Biochemist: The target is alpha-ribazole phosphatase from Polycladomyces: MRLIWVRHGETEGNRQGRYVGHWDDPINERGRQQARMVAERLSRERVSAIYTSDLCRAKETASIIAAHHPLVRLTITPLLRECGFGEWEGRTYDEIAANEEIHLRRWYDDPWCVSPPGGECLQEMEQRISRWLEAVAVCYGSGDTLVAVAHAGPIRLFHAKWVKRNPRALWDFSLPHGGVLAVRRSRDGWEEEPWNPS

The starting nanobody, numbered sequentially, is: QVQLVETGGGLVQPGGSLKLSCAASGSISGIIIMGWYRQAPGKQRELVATMSKNKSSISEDSVKGRFTISRDNAKNTVYLQMNSLKPEDTAVYYCNALVRRYDPKSYWGQGTQVTVSS

Folding the sequences together gives this model.
């Protein structure tokens, strides 16, 4: 099984450097352009299924992609959501740091165990991503290609947990808006593969 | 893209001192945390000390009281003053910068060797 992760297009909150988790910020015009570009590149793939986070920025990106695959099922799931940022939603680093910098520092040091106030830690996100991976493994096998439209958090978590098998690599990985992480299931895990459709 | 250049490593006797420097260049707006990690032969890279742009610091317990981190925000430079050096401090010391423009992203220097010979 091949899995192509797609990060949703840019939102205005992203452009302003705000924390955008469960805050349902829509993609902006640059985000639509990013979605069109990745959709054109993905039109060359033989896709078995498309999954998306239920947050509107992911859904709109996924709809633009799915327009090139009219016979492919698009499934919406909250399991692919971004990290819930709780009380940090909609604020910038500097706005949060004015009164909560120690909590921010602890979160950056250990996001697996530390959560934003009223938010989600990465251990909680890992559980729901694992449930999604198990569910798709029942339905799809070798020879299938899945597209998953999601957010930086789930994609970084997947990369650190299942590709690198090193939680400390979380911040080393970066994916631009509309960017792609392509992986292939191996006997005992997931391997990153180049993705360069021309 | 952020480039990090470390200086100040070298050979020193036990009990000696070194000062490491790391200057950031390139797309440096958005750097929120800078600091130092180290990797001894055959070991995993570990945190030594980091400092936020607001001068809030974190240090590993084994270096507290001996190592002092400081940061010059105007120069996007972080320093590590290492005193009372021990043979177990021997490692390659890596500069790290955590940038947040849209999302967090770490950048690493190529490292500078610190050797404390007994």
């Amino acid at each position: 099984m091949r899995l192509i992760w797609v990060r949703h297009g840019e939102t205005e909150g992203n452009r302003q450097g705000r924390y955008v988790g469960h805050w349902d910020d829509p993609i902006n015009e640059r985000g639509r352009q990013q979605a069109r570009m990745v959709a054109e590149r993905l039109s060359r793939e033989r896709v078995s299924a498309i999954y998306t986070s239920d947050l509107c920025r992911a859904k709109e990106t996924a709809s633009i992609i799915a327009a090139h695959h009219p016979l492919v099922r698009l499934t919406i799931t909250p399991l692919l959501r971004e990290c819930g940022f709780g009380e940090w939603e909609g604020r910038t680093y500097d706005e949060i740091a004015a009164n909560e910098e120690i909590h921010l520092r602890r979160w950056y040091d250990d996001p697996w165990c530390v959560s934003p106030p009223g938010g989600e830690c990465l251990q909680e996100m890992e559980q729901r991503i694992s449930r999604w991976l198990e569910a798709v493994a029942v339905c799809y096998g070798s020879g299938d290609t899945l597209v998953a439209v999601a957010h930086a958090g789930p994609i970084r978590l997947f990369h650190a947990k299942w590709v690198k098998r090193n939680p400390r690599a979380l911040w080393d990985f970066s994916l631009p808006h509309g960017g792609v992480l392509a992986v292939r299931r191996s006997r005992d895990g997931w391997e990153e593969e180049p993705w360069n459709p021309s | 893209q952020v480039q990090l250049v470390e200086t100040g490593g070298g050979l020193v006797q036990p009990g000696g001192s070194l000062k490491l420097s790391c200057a950031a260049s390139g797309s440096i707006s958005g750097i929120i945390i800078m600091g130092w990690y180290r990797q001894a032969p055959g070991k995993q890279r570990e945190l030594v000390a980091t400092m936020s742009k607001n001068k809030s610091s974190i240090s590993e317990d084994s270096v507290k009281g001996r190592f002092t981190i400081s940061r010059d925000n105007a120069k996007n430079t972080v320093y590590l003053q290492m005193n009372s050096l021990k043979p177990e401090d021997t490692a390659v010391y890596y500069c790290n910068a955590l940038v947040r423009r849209y999302d967090p992203k770490s950048y690493w220097g190529q490292g500078t060797q610190v050797t404390v010979s007994s």

Structural biologist: All structures and outcomes here are a model's predictions, plausible but untested by experiment.

Biochemist: What does the first round, p.Arg100Ser + p.Pro104Tyr + p.Ser106His in the nanobody's CDR3, do?

Structural biologist: It is predicted to impair binding severely. In the parent, Arg100 hydrogen-bonds to the backbone of target Arg18, Pro104 rests against target Tyr108 and Trp171, and Ser106 pairs backbones with that tryptophan. The variant cannot be placed reliably, so its contacts are unknown.

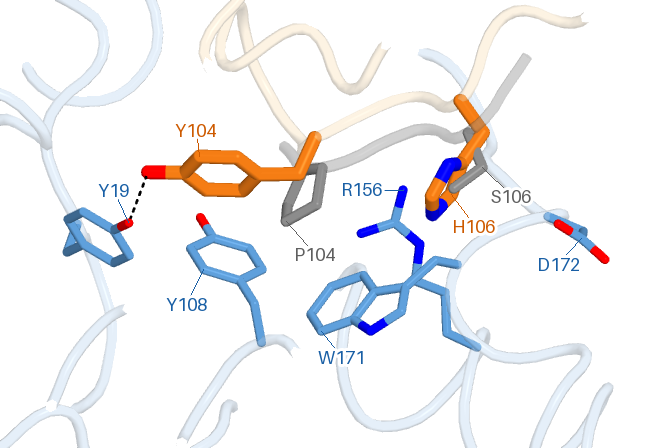
Mutations p.Pro104Tyr + p.Ser106His, with old side chains gray, new ones orange, and target residues, including Tyr108 and Trp171, blue. These views use one predicted model apiece and draw its polar contacts as dashes; the text goes by what most predictions agree on, which may be fewer bonds.

Biochemist: And p.Arg100Phe + p.Asp103Leu + p.Lys105Ser?

Structural biologist: That is expected to be a weaker binder. Phe100 lies against target Gly17 and Tyr19. Leu103 still touches target Arg7 but cannot form aspartate's salt bridge, and Ser105 loses lysine's hydrogen bond to the target's Asp172 backbone. The new packing may not repay those polar losses.

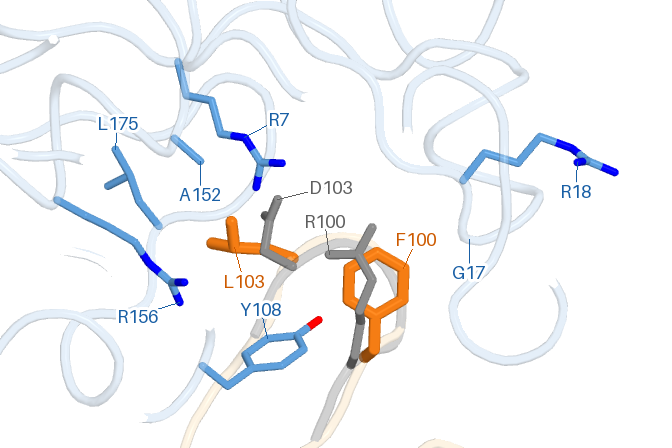
Mutations p.Arg100Phe + p.Asp103Leu with target Arg7, Gly17 and Arg156.

Biochemist: What about p.Lys53Ser + p.Pro104Tyr + p.Ser106Gln?

Structural biologist: A much weaker binder is expected, with no dependable pose. Besides replacing Pro104 again, this removes the CDR2 lysine that leans on target Tyr93 and pairs with negatively charged target Asp94.

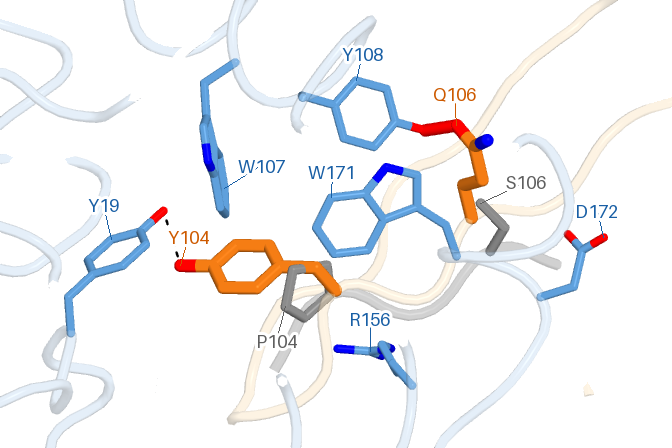
Mutations p.Pro104Tyr + p.Ser106Gln with target Tyr108 and Trp171.

Biochemist: How does p.Arg100Ser + p.Tyr102Thr + p.Lys105Arg fare?

Structural biologist: It is predicted to impair binding greatly. The parent's Tyr102 hydrogen-bonds to target Glu10 and touches target Asn14, Arg15 and His177. Threonine has less reach, but the complex is too uncertain to blame any one mutation.

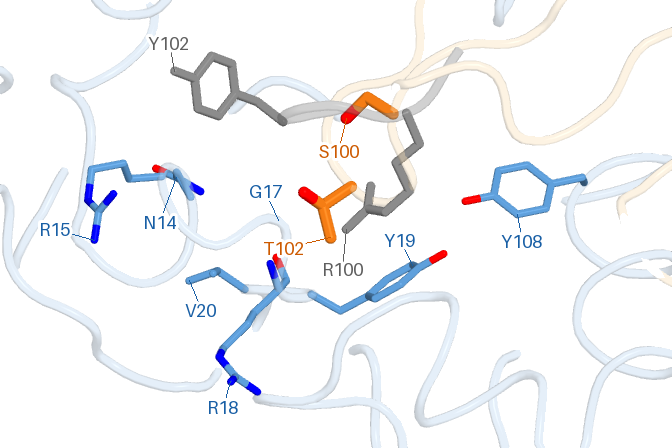
Mutations p.Arg100Ser + p.Tyr102Thr, overlaid on the parent's pose, with target Asn14, Arg18 and Tyr19.

Biochemist: Next is p.Ser56Pro + p.Arg100Gln + p.Asp103Asn.

Structural biologist: This is expected to be a far weaker binder, and its placement is unresolved. Asparagine removes the charge facing target Arg7, while proline could distort CDR2 where Ser56 makes a backbone hydrogen bond with target Arg105.

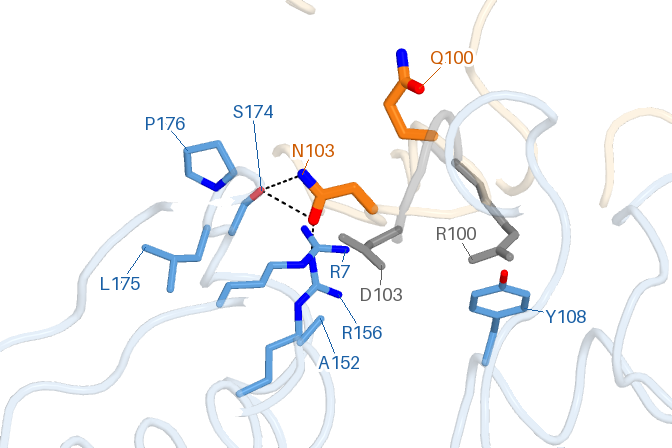
Mutations p.Arg100Gln + p.Asp103Asn with target Arg7 and Arg156.

Biochemist: What comes of p.Ser56Arg + p.Tyr102Trp + p.Pro104Phe?

Structural biologist: Together they are predicted to impair binding sharply. No trustworthy pose emerges. Larger rings might crowd CDR3, and Arg56 could bring a positive charge near target Arg105.

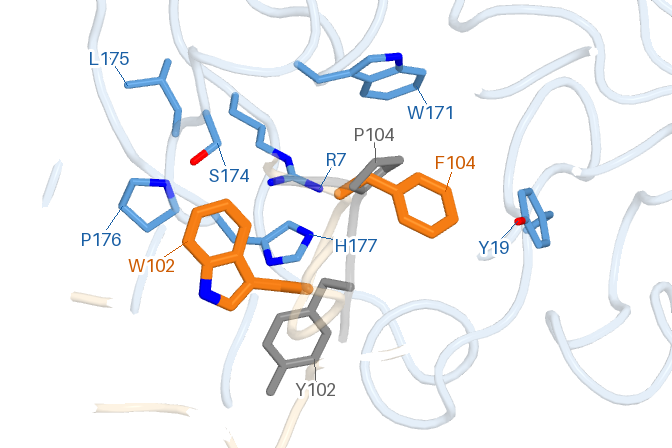
Mutations p.Tyr102Trp + p.Pro104Phe with target Tyr19, Trp171 and His177.

Biochemist: And p.Ser57Tyr + p.Tyr102Gln + p.Lys105Gln?

Structural biologist: Again, a much weaker binder is expected. Ser57 only grazes target Arg105, so losing Tyr102's ring or Lys105's charge beside target Asp172 may matter more, though the new contacts cannot be established.

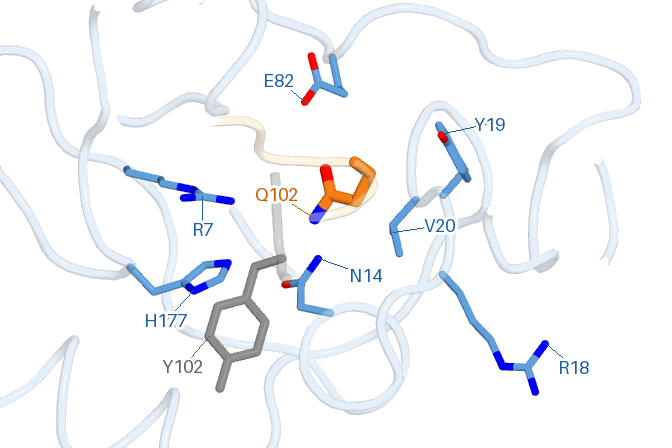
Mutation p.Tyr102Gln, overlaid on the parent's pose, with target Asn14 and His177.

Biochemist: What about p.Ser52His + p.Pro104Val + p.Ser106Trp?

Structural biologist: This round is predicted to impair binding heavily, leaving the starting design as the parent. Its small Ser52 hydrogen-bonds to target Glu101 beside target Arg105, where histidine may not fit, and valine lacks proline's backbone constraint. Without a credible pose, both explanations are guesses.

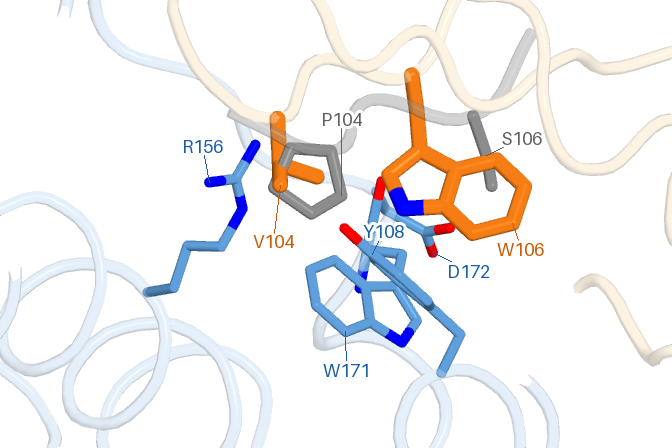
Mutations p.Pro104Val + p.Ser106Trp with target Tyr108 and Trp171.

Biochemist: Then p.Asn54Arg + p.Arg101Ala + p.Lys105Ile?

Structural biologist: These are predicted to improve binding greatly, making this the parent. Arg54 turns a hydrogen bond with target Glu101 into a salt bridge and reaches target Ala97. Where Arg101 only brushed the target, Ala101 contacts its Tyr93 and forms a backbone hydrogen bond with its Tyr108. Ile105 trades lysine's hydrogen bond for contact with target Phe173. Shedding long, charged side chains may seat CDR3 better, but the contributions cannot be separated.

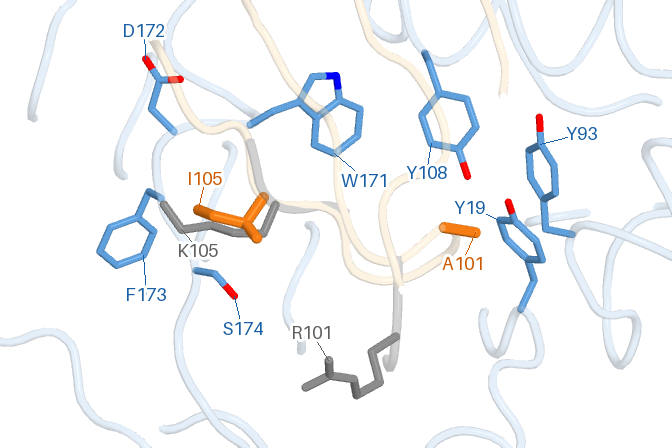
Mutations p.Arg101Ala + p.Lys105Ile with target Tyr93, Tyr108 and Phe173.

Biochemist: From that parent, what does p.Arg54Ala + p.Pro104Leu + p.Ile105Leu do?

Structural biologist: It is expected to give a far weaker binder, of uncertain orientation. Alanine cannot keep the salt bridge to target Glu101, and the leucines, although hydrophobic, may alter the loop's fit against target Trp171 and Phe173.

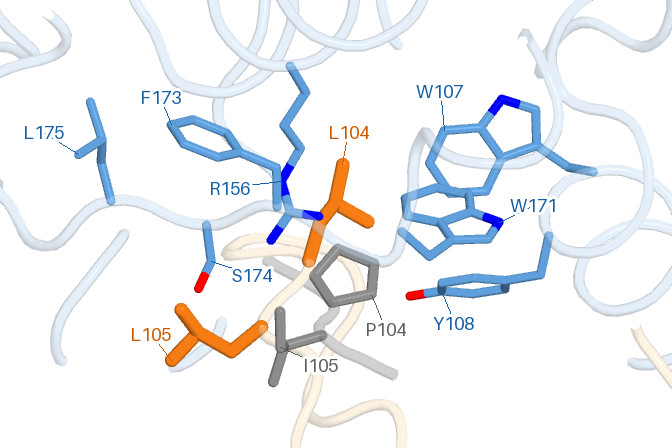
Mutations p.Pro104Leu + p.Ile105Leu with target Trp171 and Phe173.

Biochemist: And p.Ile32Trp + p.Ser52Thr + p.Ser106Val?

Structural biologist: The combination is predicted to impair binding severely. Trp32 in CDR1 retains contact with target Tyr93 and Tyr108, and Val106 keeps the backbone pairing. However, target Glu101 loses both its hydrogen bond from position 52 and its salt bridge with Arg54. Binder Ile33 and Leu98 also part from target Tyr108 and Trp171, respectively, suggesting that added bulk displaces neighbors.

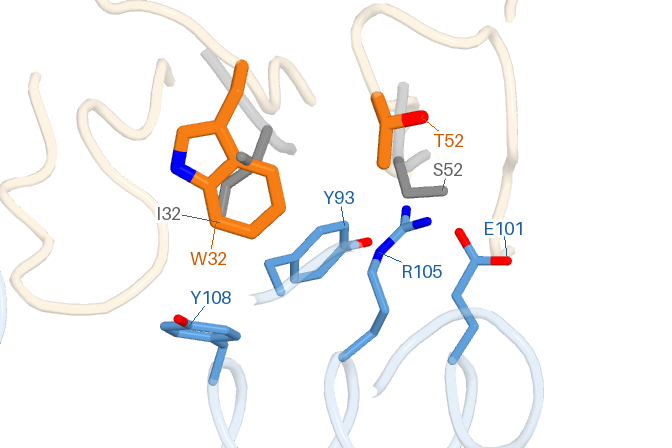
Mutations p.Ile32Trp + p.Ser52Thr with target Tyr93, Glu101 and Tyr108.

Biochemist: How about p.Ser56Asn + p.Tyr102Trp + p.Pro104Glu?

Structural biologist: That is expected to be a much weaker binder. The parent's Tyr102 now lies along target Gly17, Arg18 and Tyr19, with Pro104 still against aromatic rings. Glutamate may suit those rings poorly, but there is no reliable geometry to check.

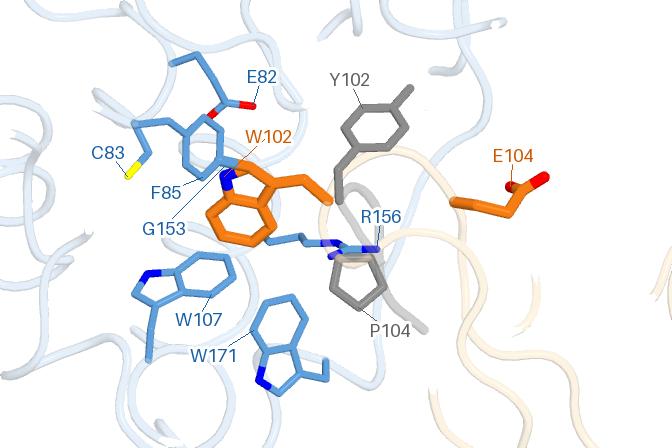
Mutations p.Tyr102Trp + p.Pro104Glu with target Trp107, Arg156 and Trp171.

Biochemist: What happens with p.Thr50Tyr + p.Arg54Ile + p.Ser106Leu?

Structural biologist: They are predicted to impair binding greatly. Tyr50 touches target Arg105 without threonine's hydrogen bond, and Ile54 touches target Glu101 without a salt bridge. Leu106 preserves the backbone pairing, but binder Ile33 loses packing. These charged target residues appear to prefer polar partners at 50 and 54.

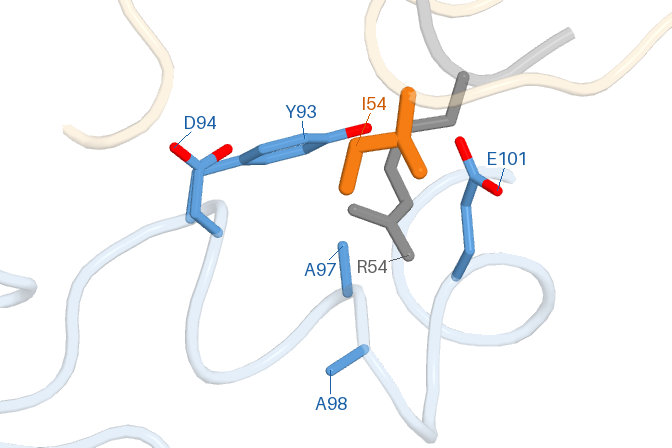
Mutation p.Arg54Ile with target Ala97 and Glu101.

Biochemist: And p.Lys55Gly + p.Arg100Gly + p.Tyr102Thr?

Structural biologist: This is expected to be a stronger binder, and it becomes the parent. Since round nine, Arg100 has hydrogen-bonded to target Ser174 while sitting near target Arg156. Glycine gives up that bond but plausibly relieves charge repulsion. Thr102 keeps tyrosine's packing partners, and position 55 has no lasting contact either way.

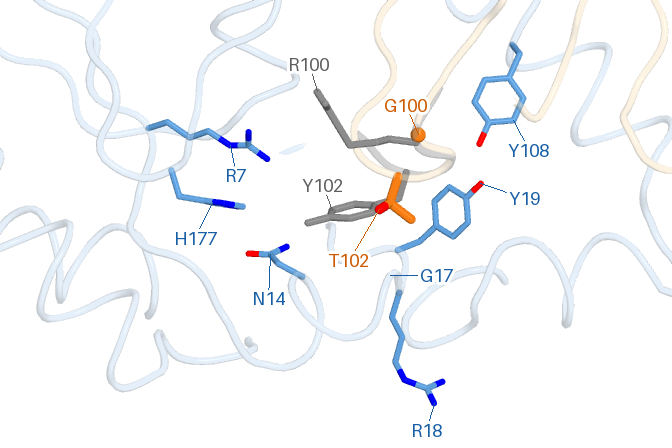
Mutations p.Arg100Gly + p.Tyr102Thr with target Gly17, Arg18 and Tyr19.

Biochemist: What about p.Ser56Leu + p.Ser57Ile + p.Ser106Arg?

Structural biologist: These are predicted to improve binding and are carried forward. Leu56 exchanges serine's hydrogen bonds for packing against target Glu101 and Ile102, perhaps covering nonpolar helix surface. Ile57 makes no persistent contact, and Arg106 keeps the backbone pairing with target Trp171. Elsewhere, Ala101 gains a backbone hydrogen bond with target Tyr19, while binder Trp108 loses its bond to target Asp172.

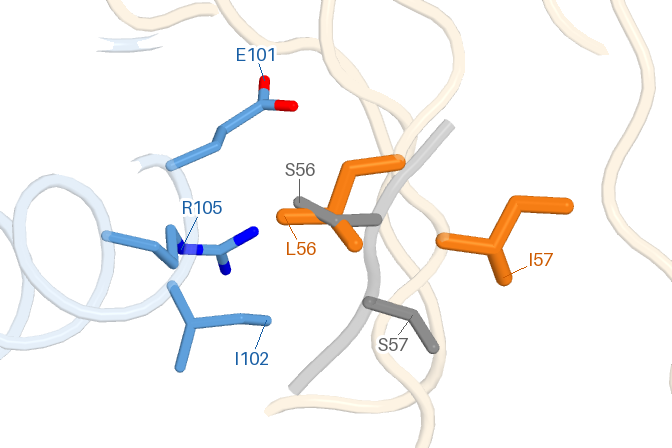
Mutations p.Ser56Leu + p.Ser57Ile with target Glu101, Ile102 and Arg105.

Biochemist: And p.Ile58Asp + p.Ala101Phe + p.Ile105Met?

Structural biologist: A far weaker binder is expected, so the parent stays. Aspartate replaces the isoleucine resting on target Arg105, phenylalanine may overfill alanine's place beside target Tyr93, and methionine is more flexible than Ile105. The pose is too doubtful to tell which matters.

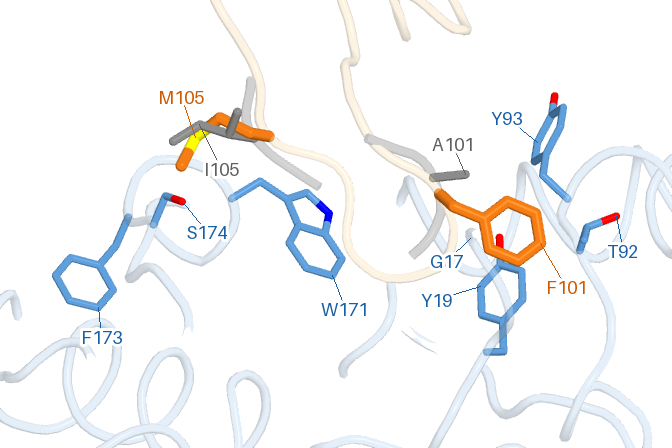
Mutations p.Ala101Phe + p.Ile105Met, overlaid on the parent's pose, with target Tyr93 and Phe173.

Biochemist: Which design comes out best?

Structural biologist: The one combining rounds nine, fourteen and fifteen. Its interface is confidently modelled, and it is expected to be a much stronger binder than the start: QVQLVETGGGLVQPGGSLKLSCAASGSISGIIIMGWYRQAPGKQRELVATMSKRGLIISEDSVKGRFTISRDNAKNTVYLQMNSLKPEDTAVYYCNALVGATDPIRYWGQGTQVTVSS

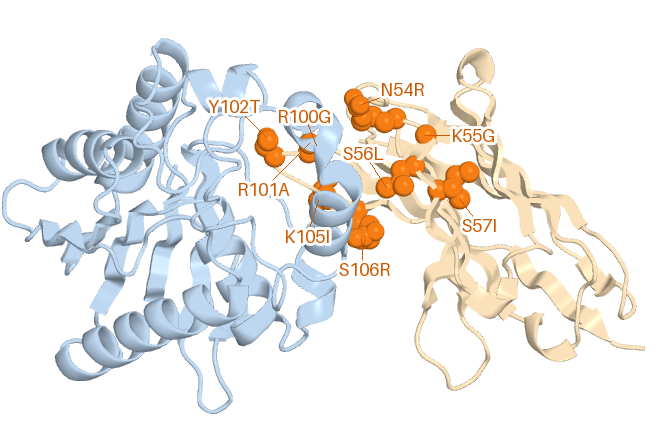
The final complex, with target pale blue, binder pale orange and side chains differing from the start as orange spheres.

Biochemist: So what does this target want from a binder?

Structural biologist: Along the target's helices, the predictions favor complementary polar groups: Lys53 for target Asp94, and small hydroxyl-bearing Thr50 and Ser52 for target Arg105 and Glu101. Binder Ile32, Ile33, Leu56 and Ile58 add hydrophobic packing. Arg54 packs there too, although its salt bridge is absent from the final model.

In CDR3, they favor small residues at 100 and 101, an acidic Asp103 pairing with target Arg7 and Arg156, Pro104 against target Tyr108 and Trp171, and hydrophobic Ile105 beside target Phe173. Position 106 bonds to target Trp171 through its backbone, which several side chains allow.

They argue against placing positive charge near target Arg156, stripping polar partners from the target's charged residues, or replacing Pro104, since every variant without it is predicted to bind far more weakly. Mutations always come in groups here, so each preference remains an inference.